User: The target is a bacterial nuclear transport factor 2 family protein.

Target sequence: MKRKQDQTHTKKKMKVIENYKMAIENSDENLLKEVFASQVRVEVPAGPSVDHPASTASYILSQVAKTAPGIRCDLTADAGNNWFFLCFEGELESQKLQAIDQVHLNNDGKIDHIIIYMRPIPVAQKFAEVIMQRLQPAR

Starting minibinder: NELERLRRQADEVIRFKLLSPPLKNVFLYYIYHQISEYASDDPSLKEEAKKLAKEIYKKLSPEDRKDVENAAKEFKEEVEKRN

The two are predicted to dock like this:
Amino acid sequence: MKRKQDQTHTKKKMKVIENYKMAIENSDENLLKEVFASQVRVEVPAGPSVDHPASTASYILSQVAKTAPGIRCDLTADAGNNWFFLCFEGELESQKLQAIDQVHLNNDGKIDHIIIYMRPIPVAQKFAEVIMQRLQPAR
Amino acid sequence: NELERLRRQADEVIRFKLLSPPLKNVFLYYIYHQISEYASDDPSLKEEAKKLAKEIYKKLSPEDRKDVENAAKEFKEEVEKRN
């Protein structure tokens, strides 16, 4: 019984992380809303790090694959203490980028904290410029 | 420490040149609302944060007002759940 409950919790957490991965890759704003806590702390590589309501966080994160078309996650790691790493690769204007999303699940199994690392620095800066321009027309 | 972090977030949002004024105002409204909810032990700060949020609210589009009202309600429920 104890092993079954532990495996069930792990499967639920991995499902949330898989849904986040797919939502990023497919620009699926509604799926992001489903996996986000009511408030999500988002730390970004080249911009302000802000606590967002789920609606704002899901909109912003849904623009990632529109900014870097074809971005995909080929590696996911469970880091313990409800932290997970997702390693993404993609391109912006024919320049390769690599990113890591460090993602935390709260006690309800919802994402409440995302830290984004991106390299190389010039591409990360360009990514920030392009994604902010995409956000402005939508408002 | 929540208040200190939120004040730092407000500074970062204010200074970030790539953020358009409408989007900047949405972020700032939500930050000041959170400050007002966390400042229960500092009535002067709580009232200042409420005043700032109210002034920003006037600058928001009708669509943005709806969004920040929903977010503020969700945040208040989360704060009450923690207490």

Advisor: All structures and outcomes here are computed predictions, with no binding measurements behind them.

User: What happens on changing the binder's glutamine 9, glutamate 12 and leucine 18 all to tyrosine?

Advisor: Predicted affinity falls. Positions 9 and 12 are in helix 1, and 18 is in the following loop. Neither design is placed reliably on the target, so contacts cannot explain the drop. The starting design remains the parent.

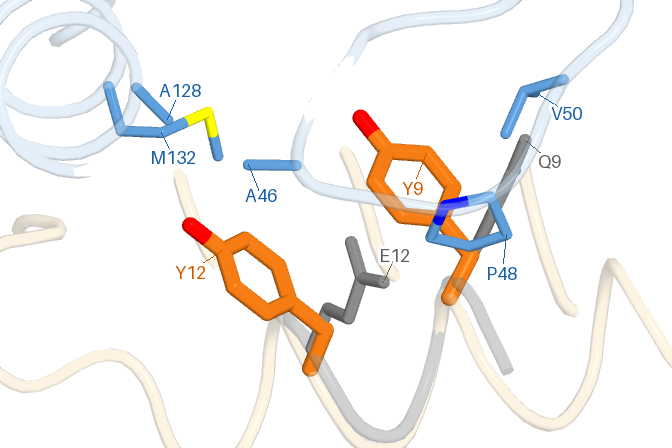
Glutamine 9 and glutamate 12 to tyrosine, old binder overlaid on the new pose, with old side chains gray, new ones orange and target residues, including Pro48 and Val50, blue. In every panel, a dashed line is a polar contact in that particular model; some don't hold up in repeat predictions, and the text doesn't count them.

User: What about phenylalanine 16 to tyrosine, tyrosine 30 to asparagine and glutamate 37 to leucine?

Advisor: This candidate is predicted to bind more tightly and becomes the parent. It has a defined pose, in which binder loop residue Tyr16 hydrogen-bonds to the target's Ala46 backbone and rests against Ala46, Gly47, Pro48 and Met132. In binder helix 2, Asn30 meets target Pro53, while Leu37 makes no lasting contact. Tyrosine's added hydroxyl may help anchor the loop, but no single change can take the credit.

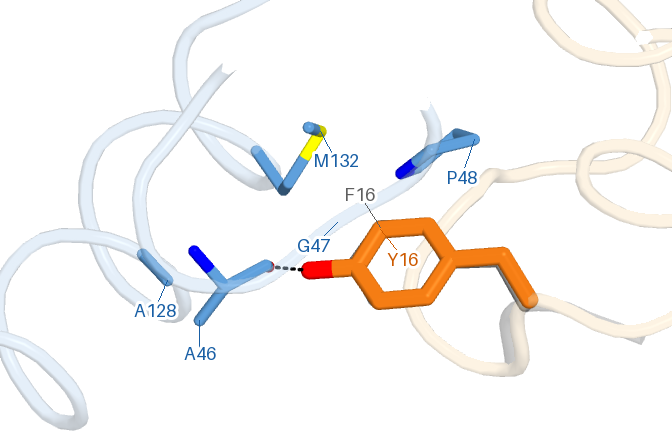
Phenylalanine 16 to tyrosine, with target Ala46, Gly47, Pro48 and Met132.

User: And phenylalanine 27 to serine?

Advisor: Predicted affinity falls sharply. The parent's ring, on helix 2, lies against target His52 and Ile60, and with serine the binder has no dependable placement. A small polar side chain probably cannot cover that surface.

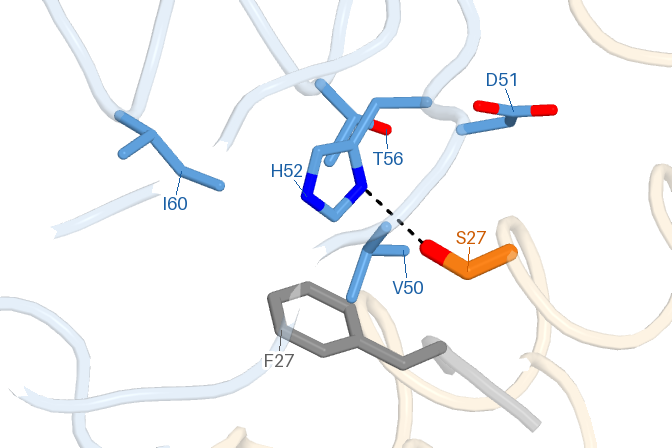
Phenylalanine 27 to serine, with target His52, Thr56 and Ile60.

User: How does asparagine 30 to aspartate fare?

Advisor: It is predicted to be neutral, so the parent keeps asparagine. Asn30 sits against target Pro53, whereas the similarly sized aspartate only grazes it. The added charge seems tolerated in this parent.

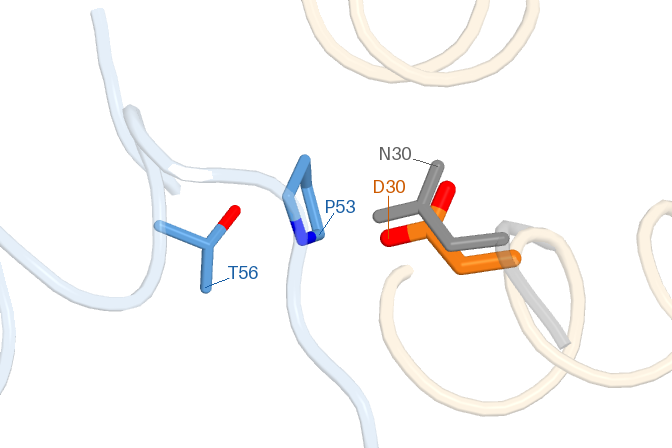
Asparagine 30 to aspartate, with target Pro53 and Thr56.

User: What of glutamine 9 to valine, glutamate 12 to glutamine and glutamate 63 to lysine?

Advisor: Together they are expected to hurt badly, and are dropped. In the parent, Gln9 lies along target Ser49, Val50 and Asp51, hydrogen-bonding to Asp51's backbone and side chain. Binder Glu12 touches target Pro48 and bonds to the Ser49 backbone, while Glu63, in helix 4, has no stable contact. The candidate's pose is uncertain. Valine cannot form glutamine's side-chain hydrogen bonds, a plausible cause that this combination does not isolate.

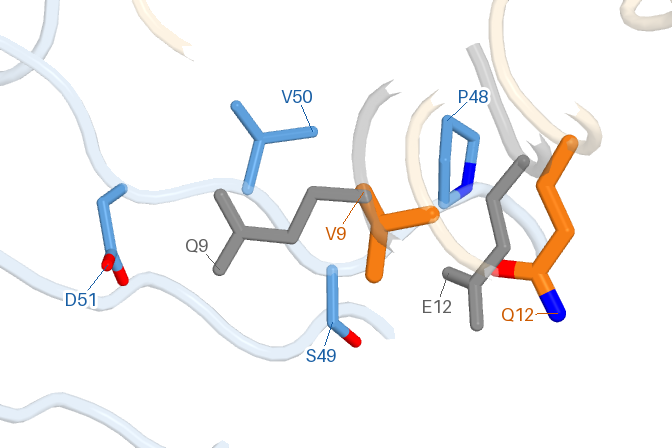
Glutamine 9 to valine and glutamate 12 to glutamine, with target Pro48 through Asp51.

User: What does leucine 19 to alanine do?

Advisor: Predicted affinity rises, making this the parent. The loop leucine only brushes target Met132, and alanine has no steady partner. Elsewhere, binder Leu6, Leu18 and Glu78 gain contacts with target Asp51, Ala128 and Ser38, respectively, while binder Glu12 and Val13 leave Pro48 and Glu12 loses its bond to Ser49. Trimming the loop residue may let the binder settle differently.

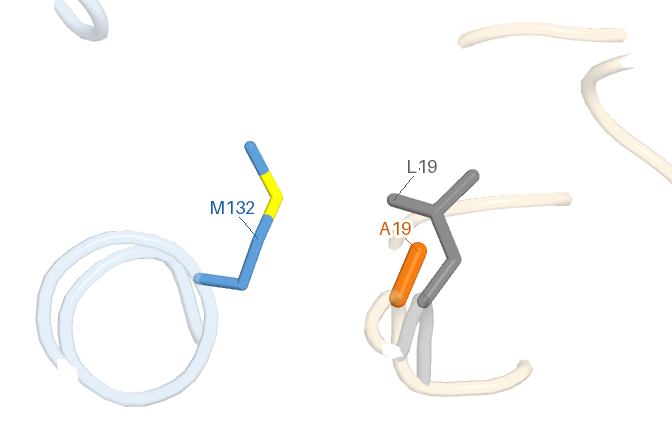
Leucine 19 to alanine, with target Met132.

User: And phenylalanine 27 to threonine?

Advisor: This is predicted to be strongly deleterious. The parent's Phe27 covers target His52, Thr56 and Ile60, and threonine leaves no reliable pose. Like serine, it is probably too small and polar to replace the ring, which stays.

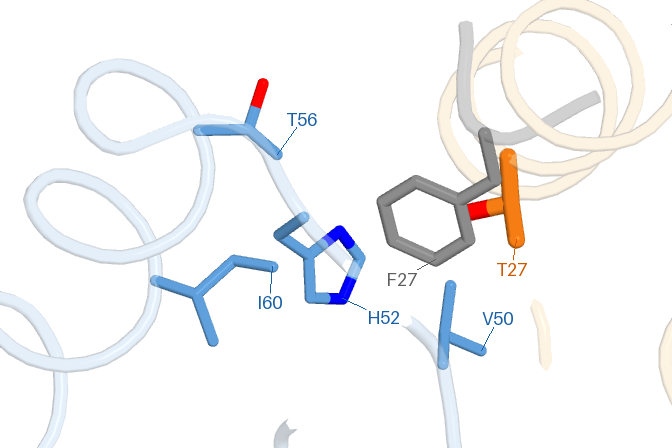
Phenylalanine 27 to threonine, with target His52, Thr56 and Ile60.

User: How about phenylalanine 27 to leucine, asparagine 30 to tryptophan and glutamate 78 to asparagine?

Advisor: The candidate is predicted to bind far more weakly and is set aside. All three positions touch the target in the parent: Phe27 at His52, Thr56 and Ile60, Asn30 at Pro53, and helix 4's Glu78 at Ser38. Afterward, the placement is unresolved. Leucine may underfill the ring's site, or tryptophan may crowd Pro53, but the effects cannot be separated.

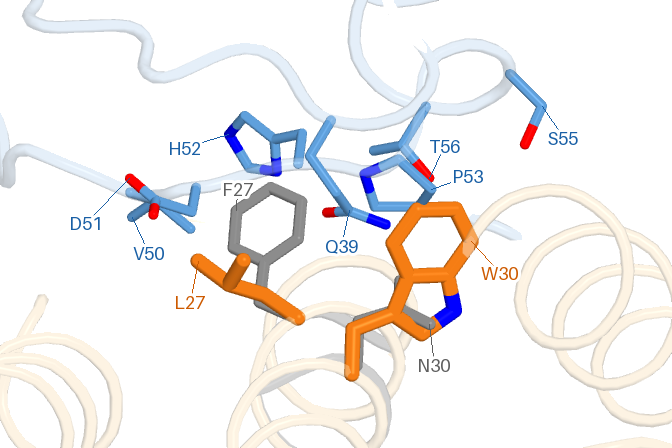
Phenylalanine 27 to leucine and asparagine 30 to tryptophan, overlaid on the parent's pose, with target His52, Pro53 and Thr56.

User: What happens with valine 26 to leucine?

Advisor: It is expected to help and is carried forward. On helix 2, valine makes no consistent contact, while the longer leucine just reaches target Thr56. Binder Asn30 gains hydrogen bonds to target Gln39 and the Asp51 backbone, although binder Gln34 loses its bond to that backbone, and Leu6 and Glu78 lose their packing. The benefit may come from this rearrangement more than from leucine's light touch.

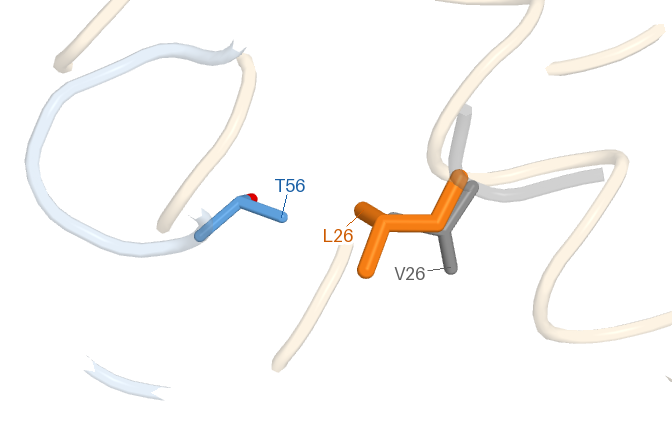
Valine 26 to leucine, with target Thr56.

User: And leucine 23 to phenylalanine?

Advisor: Predicted affinity falls steeply, so leucine stays. Leu23, on helix 2, nestles against target Met132 and Leu135. Phenylalanine keeps both and adds Gln136, and binder Glu12 regains target Pro48 and Ser49. These contacts do not explain the loss, though the rigid ring may fit the target helix less well.

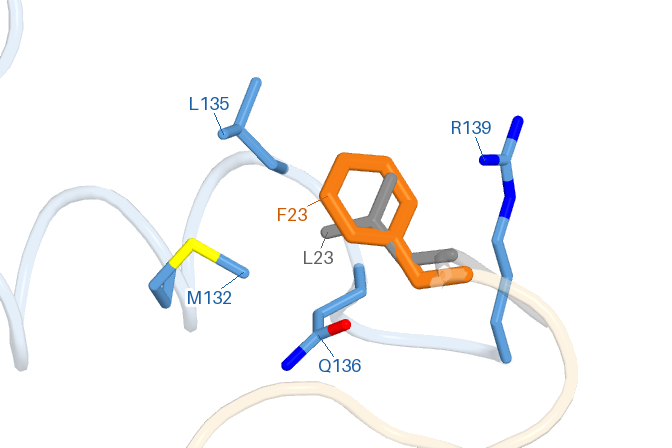
Leucine 23 to phenylalanine, with target Met132, Leu135 and Gln136.

User: What about alanine 72 to leucine?

Advisor: Predicted affinity is about level, and the parent stands. Neither side chain at this helix 4 position engages the target steadily. Binder Ser20 loses a hydrogen bond to target Gln136, apparently at little cost.

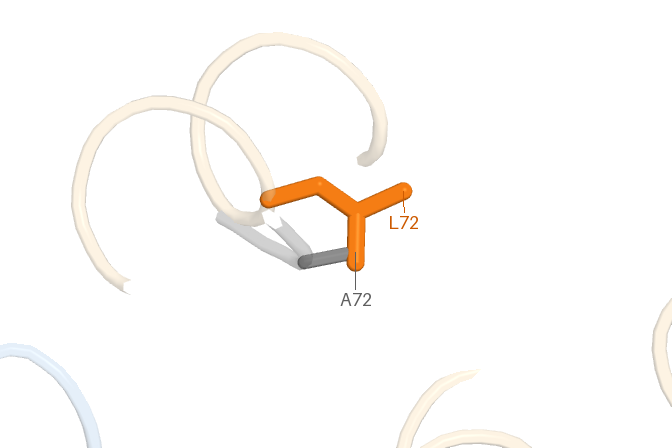
Alanine 72 to leucine, with no target residue near enough to draw.

User: How do asparagine 1 to serine, leucine 18 to glycine and leucine 23 to phenylalanine fare together?

Advisor: They are predicted to be deleterious, and none is kept. Position 1 has no regular partner either way. Glycine preserves the loop's backbone hydrogen bond to target Gln136 but gives up leucine's packing against Ala128, Glu129 and Met132. Binder Phe23 adds target Gln136 and Arg139, while binder Gln9 leaves Ser49 and Tyr16 loses its bond to Ala46. The contacts do not show why the penalty is milder than with Phe23 alone.

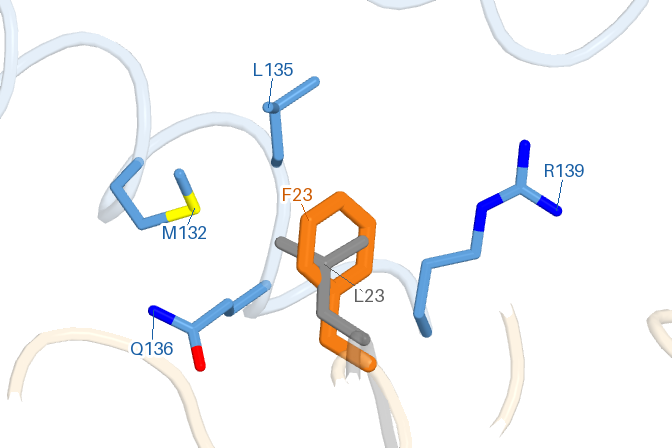
Leucine 23 to phenylalanine, with target Met132, Leu135, Gln136 and Arg139.

User: And glutamate 12 to tryptophan?

Advisor: That is expected to hurt greatly, so glutamate remains. The parent's Glu12 only skims target Pro48 and Ser49, yet tryptophan leaves the binder without a settled pose. There may be too little room beside this target loop for so large a ring.

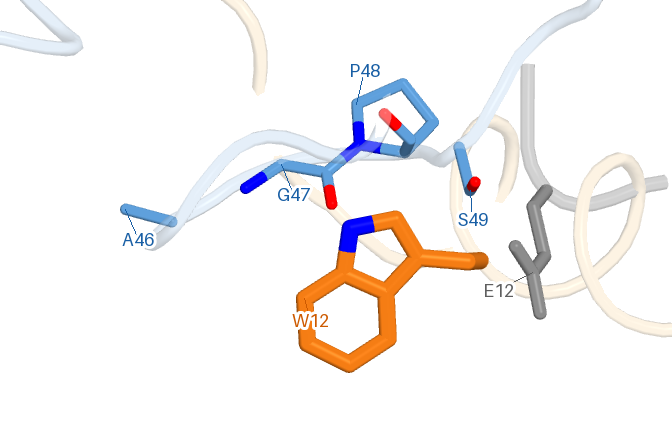
Glutamate 12 to tryptophan, with target Ala46 through Ser49.

User: What does glutamine 34 to aspartate do?

Advisor: Much weaker binding is predicted, and the change is discarded. Gln34, on helix 2, lightly touches target Gln39, whereas aspartate puts a negative charge near target Asp51. Binder Asn30 loses its hydrogen bonds to both, and Ser20 its bond to Gln136, although Glu12 and Val13 gain target Pro48. Charge repulsion is a likely contributor.

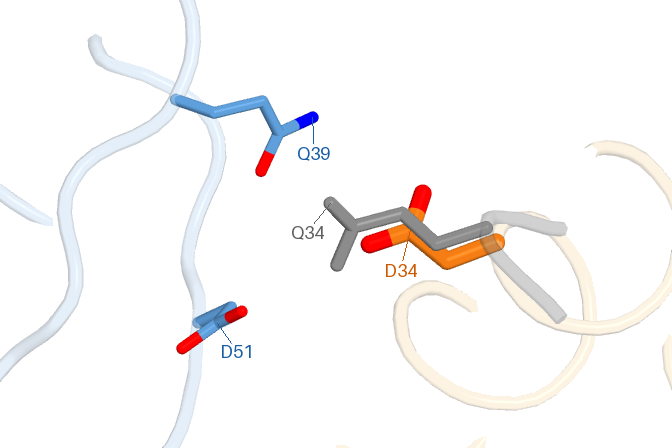
Glutamine 34 to aspartate, with target Gln39 and Asp51.

User: How about alanine 71 to phenylalanine?

Advisor: It is predicted to be highly deleterious, so alanine is retained. Both side chains reach target Pro53 from helix 4. With the ring, binder Asn30 loses its hydrogen bonds and Glu78 its bond to target Ser38, while helix 1 gains contacts at target Pro48 and Ser49. The extra bulk may tilt the binder away from its polar partners.

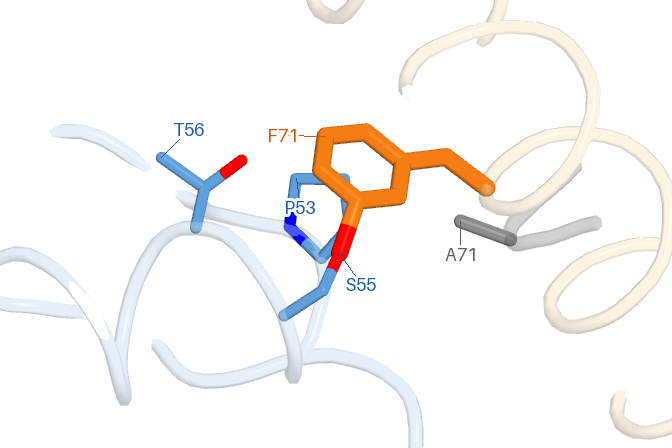
Alanine 71 to phenylalanine, with target Pro53, Ser55 and Thr56.

User: And glutamate 74 to glutamine?

Advisor: The change is predicted to be neutral and is not adopted. Glutamine sits more fully against target Ser38 than the helix 4 glutamate does, but neither that nor the lost charge seems to matter much.

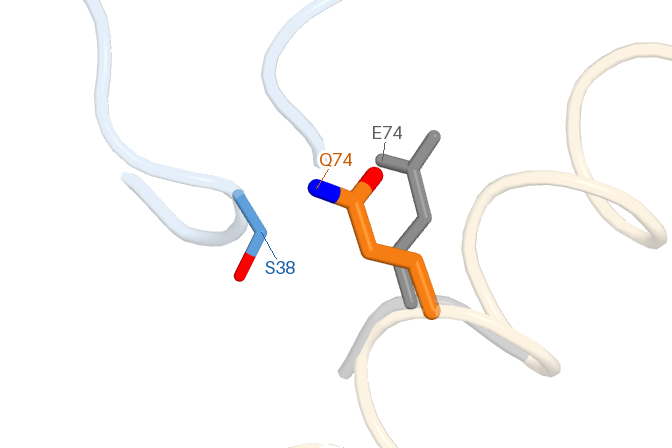
Glutamate 74 to glutamine, with target Ser38.

User: What about glutamine 34 to valine?

Advisor: Predicted affinity falls a long way, and the parent is unchanged. Glutamine's light contact with target Gln39 gives way to an uncertain pose. Valine is uncharged, so repulsion cannot explain both results here. Aspartate and valine are both shorter than glutamine and less favorable in helices, which may be the common cause.

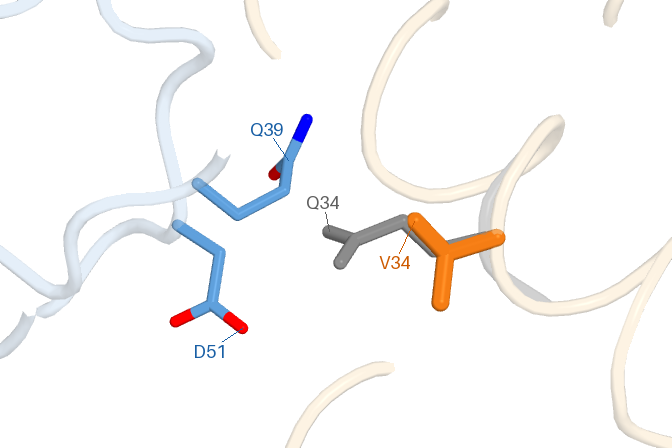
Glutamine 34 to valine, overlaid on the parent's pose, with target Gln39 and Asp51.

User: What happens with glutamate 63 to histidine?

Advisor: Predicted affinity hardly moves, so glutamate stays. Either side chain leans on target Arg139, suggesting that this contact needs no negative charge. Binder Ser20 again loses its bond to target Gln136.

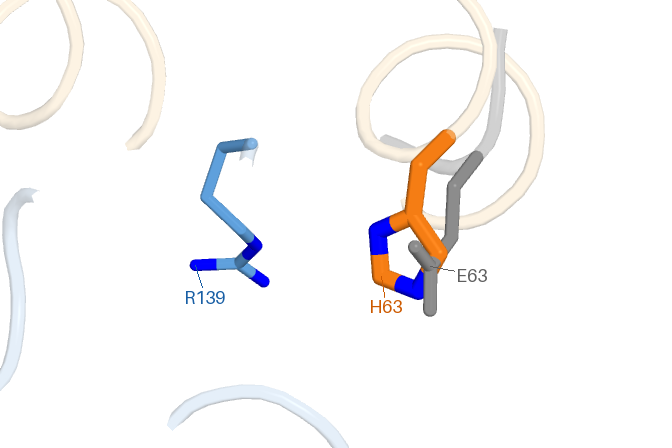
Glutamate 63 to histidine, with target Arg139.

User: And isoleucine 31 to leucine?

Advisor: This is predicted to be beneficial, and the candidate becomes the parent. On helix 2, isoleucine scarcely reaches target Val50, whereas leucine fits against both Val50 and Asp51. Binder Leu6 regains Asp51, and Gln9 adds a hydrogen bond to target Ser49. Moving the branch point outward probably suits this target strand better without adding bulk.

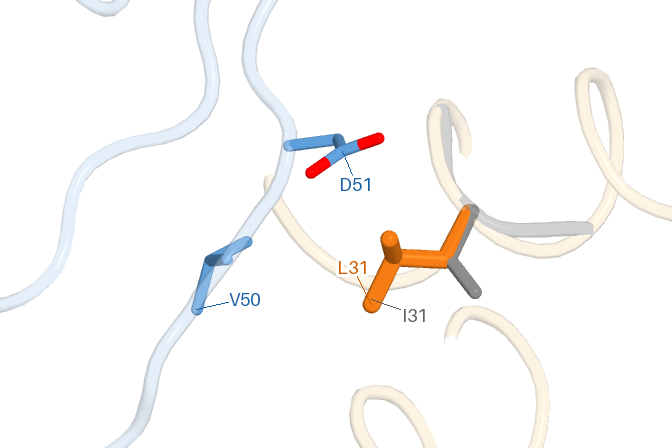
Isoleucine 31 to leucine, with target Val50 and Asp51.

User: Which design is best overall?

Advisor: That candidate, which has a confidently modelled interface and is predicted to bind far more tightly than the start. It carries Tyr16, Ala19, Leu26, Asn30, Leu31 and Leu37.

Final sequence: NELERLRRQADEVIRYKLASPPLKNLFLYNLYHQISLYASDDPSLKEEAKKLAKEIYKKLSPEDRKDVENAAKEFKEEVEKRN

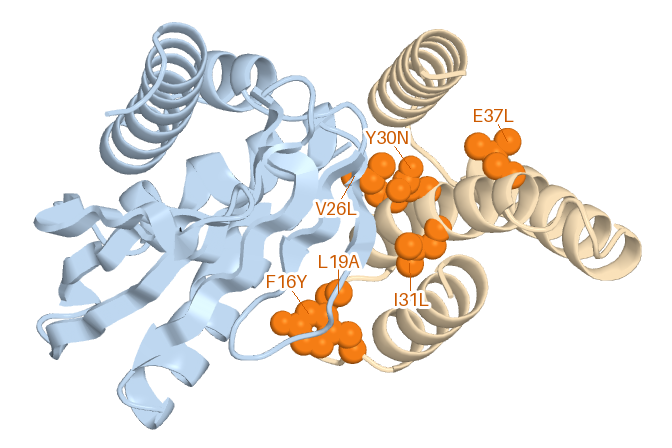
The final complex, with the target pale blue, the binder pale orange and side chains that differ from the start as orange spheres.

User: What does this target want from a binder?

Advisor: The predictions favor closely fitted hydrophobic side chains: binder Phe27 against target His52, Thr56 and Ile60, Leu31 against Val50 and Asp51, and Leu18 and Leu23 along the target helix from Ala128 to Leu135. Around these, they favor hydrogen bonds from binder Gln9 to target Ser49 and Asp51, from Tyr16 to the Ala46 backbone, and from Asn30 to Gln39 and the Asp51 backbone. Binder Arg5 and Asp67 form modelled salt bridges with target Asp51 and Arg139, though no candidate tests them.

At the binder's margins, the predictions prefer alanine at 19, leucine at 26 and glutamine at 34. They disfavor small polar residues at 27, aspartate or valine at 34, and large aromatic rings at 12, 23 or 71, even where a ring adds contacts.